The starting design is an 81-residue helical minibinder that lays its third and fourth helices against a HhH-GPD domain-containing protein. The structures are computed, and the effect of each mutation is inferred from a model's assessment of the interface, with nothing measured experimentally.

Target sequence: MNWIPPKSPYNLLQEQLYKNPWKVFVCCIFCNLTRRKQAEPYFWLFLRIYPTPQAAAMANVEELADMIQPLGLSSRRAKTLIEMSRDYILKDWSNDATKLYGIGKYGSDAYQIFCTNSWRSATPKDGALVNYHKWCLENY

Starting binder: DEEEEEEIRRLAEELVELLAKDRVDVRDLIRLLRRAGLDLPPSQVDSIKEFYQYMKRRGIDRETIVDYFADGLKSLLAAQR

In silico complex, binder last:
Amino acid sequence: MNWIPPKSPYNLLQEQLYKNPWKVFVCCIFCNLTRRKQAEPYFWLFLRIYPTPQAAAMANVEELADMIQPLGLSSRRAKTLIEMSRDYILKDWSNDATKLYGIGKYGSDAYQIFCTNSWRSATPKDGALVNYHKWCLENY
Amino acid sequence: DEEEEEEIRRLAEELVELLAKDRVDVRDLIRLLRRAGLDLPPSQVDSIKEFYQYMKRRGIDRETIVDYFADGLKSLLAAQR
């Protein structure tokens, strides 16, 4: 039986994204080192313009950086979004999400928690993921 | 619909045919994309060329490259509406 990550009191963005692991990874890239309230509008704007990894793989890095400039780290984040999206469609990453450019433990933990049946064994260090994961373990 | 998806795939095949030439004229790429309703900045058209070269360097076969471009072009067309 496939895991359906529940809605939690923490209302994490990933709770509505779990059916599409690429969107979970995009969410993690936007929220890395950036408060959710600042990142979330640009996350939704990005997805409106580049709704798939194939579209994002074709993006121009300078144009994407300009779009997200108010968040800071815009050139690095834009490169990461494009390169992660290329890896997503071209690499065999499902057994190790860290194979995706720019995806480290935070993104790999989010993938495990929201997108896999092995969510119980995740060891998140990100505060929001820790809260969500602990709540799931207590209630499921 | 199915008819639109077939047209997008033909567009992707034409795009790859142009990109596979020894010398690619960016103006030909821009013109092809505009015929299909995509008015992209020249910088993004250059990025499409770079993505093709990236996939070729990774050994991705032509049919798969066409598939990825068809999916990407479909997404970009939908986003411009």
């Amino acid at each position: 039986m496939n895991w359906i990550p529940p809605k939690s009191p923490y209302n994490l963005l990933q709770e509505q994204l779990y059916k599409n692991p690429w969107k979970v990874f995009v969410c993690c890239i936007f929220c890395n080192l950036t408060r959710r309230k600042q990142a979330e509008p640009y996350f939704w704007l990005f997805l409106r313009i580049y709704p798939t990894p194939q579209a994002a793989a074709m993006a121009n890095v300078e144009e994407l950086a300009d779009m997200i400039q108010p968040l800071g780290l815009s050139s690095r984040r834009a490169k990461t979004l494009i390169e992660m999206s290329r890896d997503y469609i071209l690499k065999d990453w499902s057994n190790d999400a860290t194979k995706l450019y720019g995806i480290g433990k935070y993104g790999s933990d989010a993938y495990q928690i929201f997108c896999t049946n092995s969510w119980r064994s995740a060891t998140p260090k990100d505060g929001a993921l820790v809260n969500y994961h602990k709540w799931c373990l207590e209630n499921y | 619909d199915e008819e639109e998806e077939e047209e997008i795939r033909r567009l992707a095949e034409e795009l790859v045919e142009l990109l596979a030439k020894d010398r690619v004229d960016v103006r030909d790429l821009i013109r092809l994309l505009r015929r299909a309703g995509l008015d992209l900045p020249p910088s993004q058209v250059d990025s499409i060329k770079e993505f093709y070269q990236y996939m070729k360097r990774r050994g991705i076969d032509r049919e798969t490259i066409v598939d990825y471009f068809a999916d990407g072009l479909k997404s970009l067309l939908a986003a411009q509406r």

Binder helix 3 places I48, F51, Y54 and M55 over a largely hydrophobic surface formed by the target's A57, M58, I89 and L90 and the stem of R86. Polar contacts flank this patch: binder E50 forms a salt bridge with target R86, and binder S43 and S47 hydrogen bond to target N60. In the following loop, binder I60 touches target L90. Helix 4 then runs from Y68, which hydrogen bonds to the backbone of target I89, to A79, which rests on target I49.

The first variant, R62E, comes out ahead of the starting design in the prediction. Neither arginine nor glutamate at this helix 4 position makes a steady contact with the target, so the interface offers no direct explanation. A negative charge near the start of a helix can stabilize it, which may contribute. R62E becomes part of the parent sequence, the best design so far, on which each new variant is built.

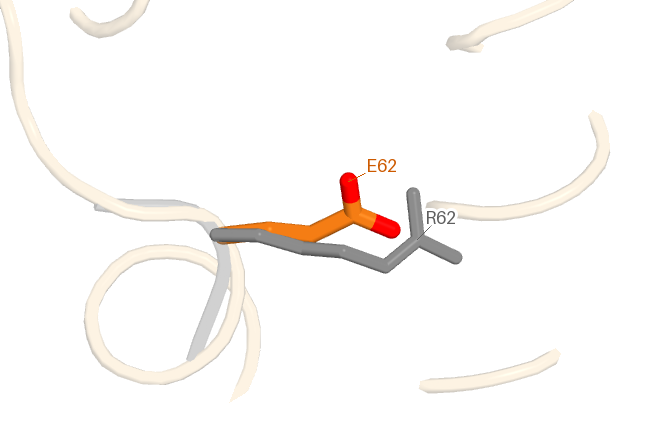
R62E, with no target residue near enough to draw; close-ups show the old side chain in gray, the new one in orange and target residues in blue. Here and below, any dashes link polar atoms that lie close in one sampled model; some don't hold up in repeat predictions, and the text doesn't count them.

D71T is predicted to improve binding. Both side chains pack against target Q54 from helix 4, so the partner stays the same. Threonine removes a charge and brings a methyl group, which plausibly makes a better fit against the neutral glutamine. The mutation is carried forward.

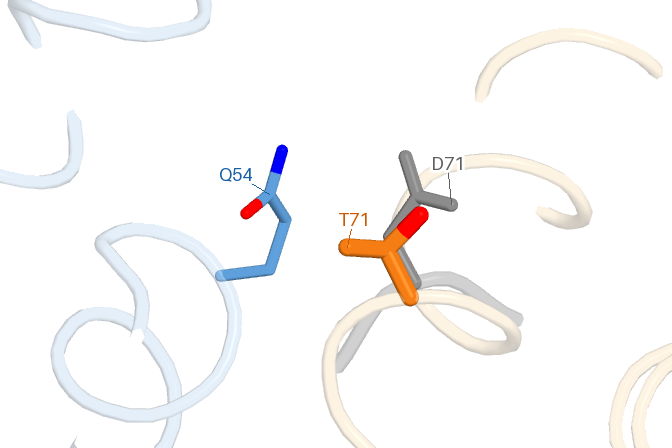
D71T beside target Q54.

With Y68H, predicted affinity is far lower. The tyrosine packs on target Q54, I89 and L90 and hydrogen bonds to the I89 backbone. Histidine keeps the Q54 and I89 packing and hydrogen bonds to Q54 instead, but no longer reaches L90. The distant end of the interface also rearranges, with binder P41 and S43 leaving target E63 and binder Q44 engaging target M58 and N60. It is unclear which of these changes matters, and the parent keeps its tyrosine.

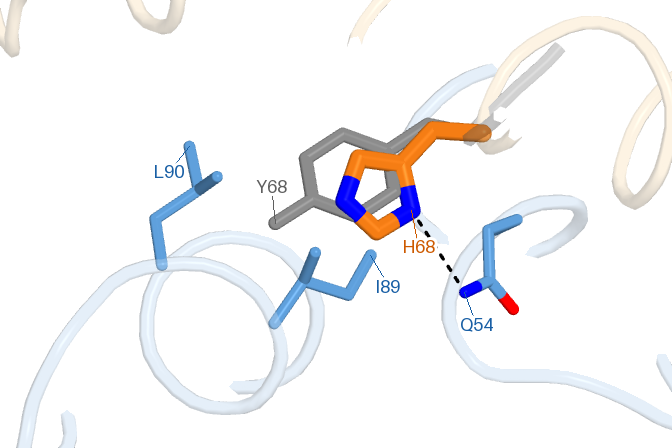
Y68H with target Q54, I89 and L90.

L76M underperforms the parent in silico. Leucine on helix 4 covers target A55 and M58, whereas methionine touches only M58. Binder A79 also loses target I49, and binder P41 loses target E63. The branched leucine probably seats this end of the helix better than a flexible, linear chain does, and it stays.

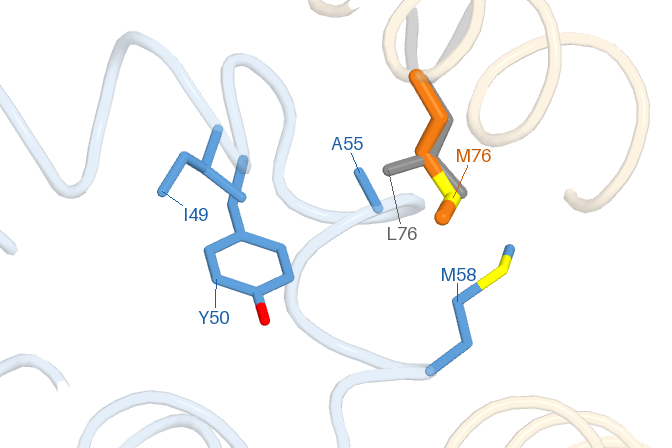
L76M among target I49, Y50, A55 and M58.

The I60L variant is expected to be a much weaker binder. This loop residue packs on target L90 as either isomer, and the only contact lost is between binder Y68 and target I89. Moving the branch point could disturb the packing around the loop, but so small a change in contacts hardly accounts for the size of the drop. Isoleucine is retained.

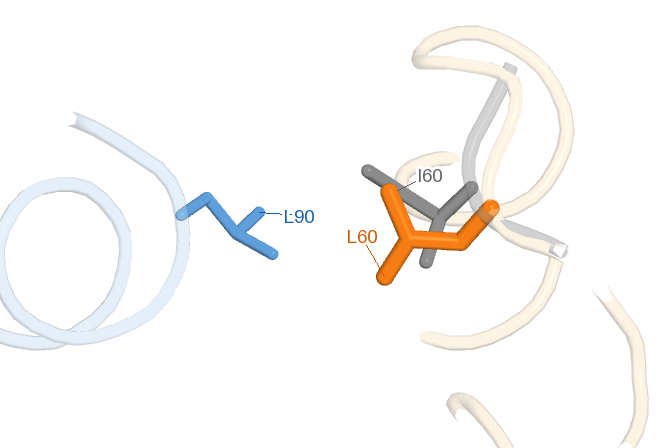
I60L next to target L90.

Combining I48R/Y54R/R58Y/L76M puts the design far behind in the prediction. In the parent, binder I48 packs on target M58, binder Y54 on target R86 and L90, and binder L76 on target A55 and M58, while binder R58 only grazes target L90 and K91. The variant cannot be placed reliably on the target, so there are no new contacts to read. Putting arginines on the hydrophobic face of helix 3 is a plausible cause, but L76M is already unfavorable and the effects cannot be separated. All four mutations are dropped.

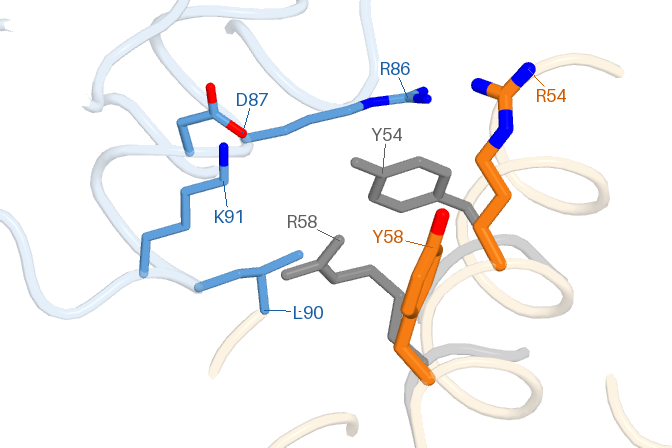
Y54R and R58Y laid onto the parent's pose, with target R86, D87, L90 and K91.

A79Q is predicted to impair binding severely. Near the end of helix 4, alanine sits against target I49 and P51. Glutamine exchanges that packing for a hydrogen bond to the backbone of target R48, while binder S75 loses its packing on target T52 and binder L76 loses target A55. This suggests that a small side chain lets the helix lie close, and that the new bond is poor compensation for displacing it. Alanine remains.

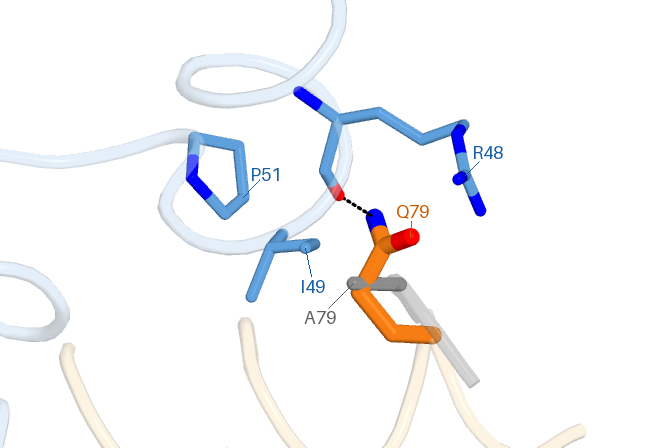
A79Q with target R48, I49 and P51.

For Y68L, predicted affinity is essentially unchanged. Leucine keeps only the packing on target I89, giving up target Q54 and L90 as well as the backbone hydrogen bond. Those tyrosine contacts therefore appear dispensable, and their loss alone is unlikely to explain the histidine result. With no gain, the parent stays as it is.

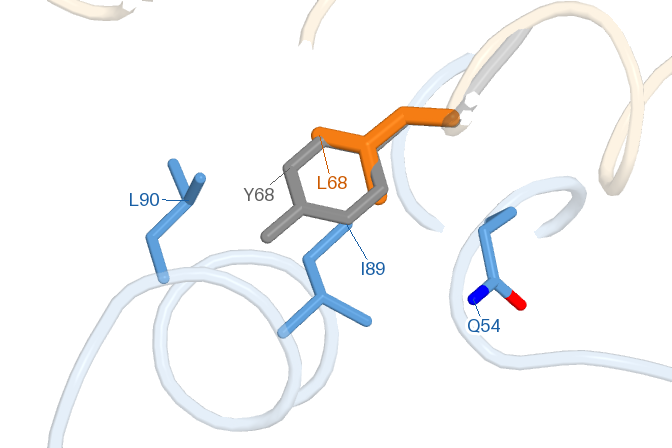
Y68L against target Q54, I89 and L90.

T71S comes out behind in the prediction. Serine still packs on target Q54, and the other contacts hold. It has threonine's hydroxyl but lacks the methyl group, which supports the idea that a little nonpolar bulk is useful here. Threonine is kept.

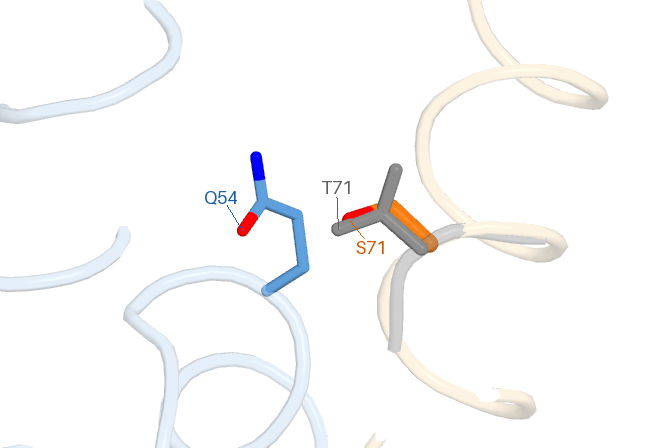
T71S alongside target Q54.

The charge reversal E50K underperforms by a wide margin in silico. Glutamate on helix 3 pairs with target R86, whereas lysine finds no steady partner and would be expected to repel the arginine. Binder S47 also moves from target N60 to the backbone of target A59, binder Q44 engages target M58 and N60, and binder Y68 loses target Q54. The broken salt bridge is the likeliest cause, and the mutation is discarded.

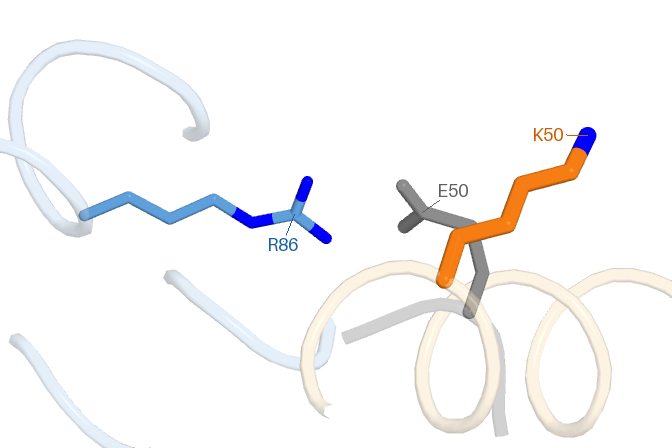
E50K and target R86.

T71L yields what is expected to be a weaker binder. Leucine still packs on target Q54, but binder Y68, a turn away, no longer does, perhaps because the larger side chain crowds it. Threonine has now outperformed aspartate, serine and leucine, suggesting a preference for a compact, branched, uncharged residue. It stays in the parent.

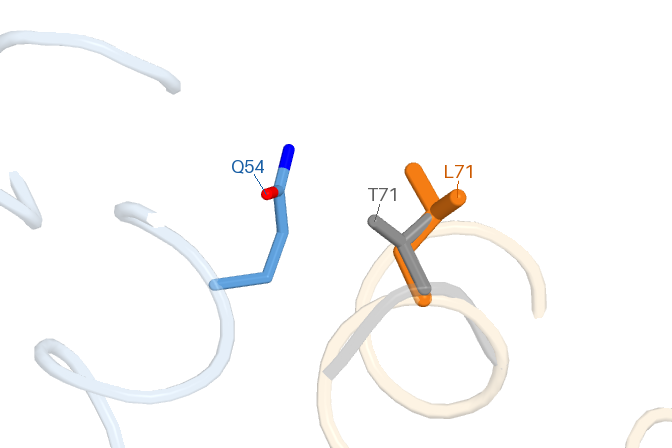
T71L facing target Q54.

Predicted affinity falls sharply with M55Q. Methionine on helix 3 packs against target L90, but glutamine makes no lasting contact, and binder Y68 again loses target Q54. The two side chains are similar in length, so the likely problem is a polar amide where the target presents a leucine. The parent keeps methionine.

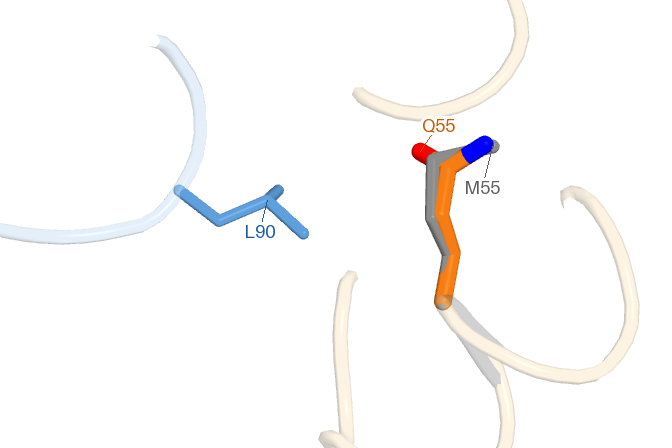
M55Q near target L90.

E50N also lands far behind the parent in the prediction. Asparagine still hydrogen bonds to target R86, but the salt bridge is gone. Binder Y54 loses its packing on that arginine, and binder Y68 loses both target Q54 and its bond to the target I89 backbone. Taken with E50K, this implies that polarity is not enough and that glutamate's charge, perhaps with its reach, is what counts. E50 is retained.

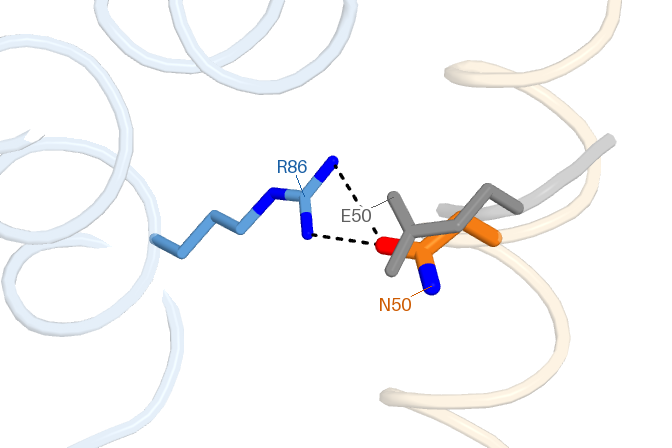
E50N beside target R86.

S75L is predicted to impair binding greatly. Serine on helix 4 tucks against the target's P51–T52 loop and hydrogen bonds to T52. With leucine, the model finds no dependable arrangement of the two proteins. Losing the hydroxyl and forcing bulk into a close approach could both contribute, and the mutation is not kept.

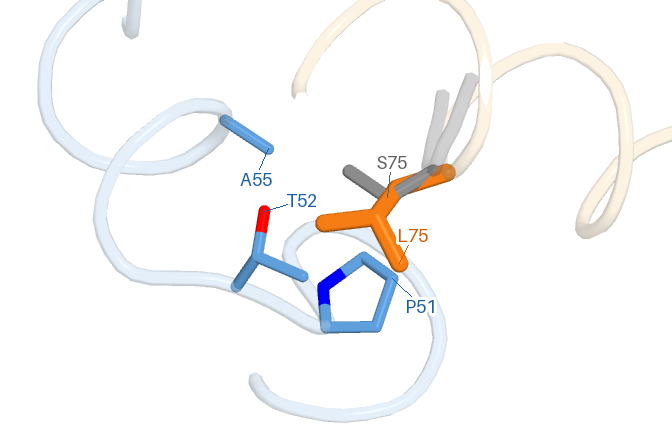
S75L laid onto the parent's pose, with target P51, T52 and A55.

The combination L18D/R58K/Y68H/L77A outperforms the parent in silico. Binder positions 18, on helix 1, and 77, on helix 4, have no steady target contact before or after. Lysine at binder position 58 gives up the arginine's glancing touch on target L90 and K91. Binder H68 behaves as it did alone, hydrogen bonding to target Q54 and packing on Q54 and I89, but this time the contacts around target N60 and E63 survive.

Since Y68H alone was strongly unfavorable in the same parent, its effect evidently depends on the accompanying mutations. The contacts do not explain the gain, and no single mutation can be credited. All four enter the parent sequence.

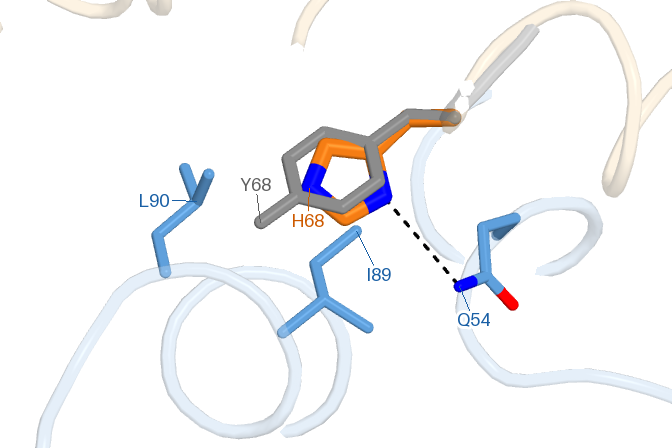
Y68H within the combined variant, with target Q54, I89 and L90.

L32N makes no appreciable difference to predicted binding. This helix 2 position has no steady target contact with either residue. Elsewhere, binder S47 leaves target N60 for the backbone of target A57 and M58, binder Q44 bonds to the M58 backbone, and binder F51 loses its M58 packing. The polar contacts at this edge can apparently rearrange at little net cost. The mutation is not adopted.

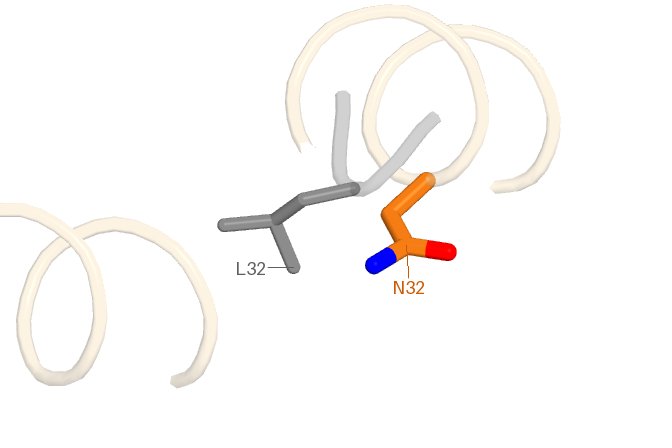
L32N, with no target residue close enough to be drawn.

With S43M/E50K/Y54R/I60L, the design is expected to be a far weaker binder. Binder R54 forms new salt bridges with target E83 and D87 and still packs on target L90, as does binder L60. However, binder K50 merely brushes target R86, binder M43 loses the serine's hydrogen bonds to target N60 and E63, and binder S47 leaves N60. E50K and I60L were each very unfavorable alone, so this variant says little about S43M or Y54R individually, except that the new salt bridges do not rescue the set. The parent is unchanged.

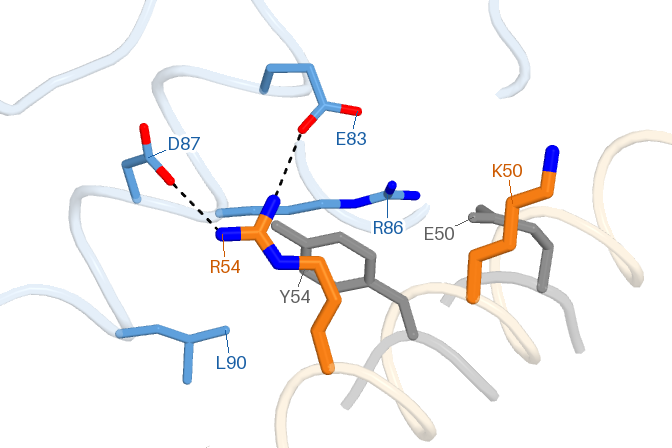
Y54R and E50K with target E83, R86, D87 and L90.

The best design overall carries L18D/R58K/R62E/Y68H/D71T/L77A. It has a confidently modelled interface and comes out far ahead of the starting design in the prediction.

Final binder: DEEEEEEIRRLAEELVEDLAKDRVDVRDLIRLLRRAGLDLPPSQVDSIKEFYQYMKRKGIDEETIVDHFATGLKSLAAAQR

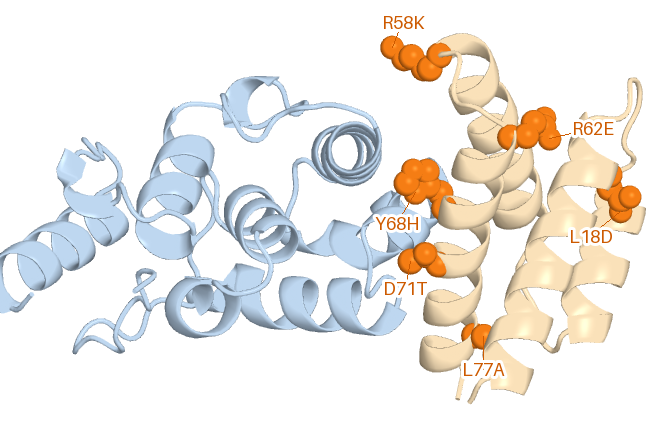
The final complex, with the target in pale blue, the binder in pale orange and side chains that differ from the start as orange spheres.

For this target, the predictions favor hydrophobic cover over M58 and L90, with an acidic partner for R86 alongside. On the binder, that means glutamate at 50, methionine at 55, isoleucine at 60 and leucine at 76. Binder I48, F51, Y54 and F69 complete the patch, and S43 and S47 meet target N60, although none of these was mutated alone. Along helix 4, compact residues fare best: threonine at 71 against target Q54, serine at 75 against target T52, and alanine at 79 against target I49 and P51. Binder position 68 accepts tyrosine or leucine against target I89, while histidine is favored only with its accompanying mutations.

The predictions disfavor removing or reversing the charge that faces target R86, replacing the methionine on target L90 with a polar residue, and adding bulk at binder positions 71, 75 or 79. Even conservative hydrophobic swaps can be costly, and a new hydrogen bond or salt bridge is no assurance of higher predicted affinity when existing packing is lost.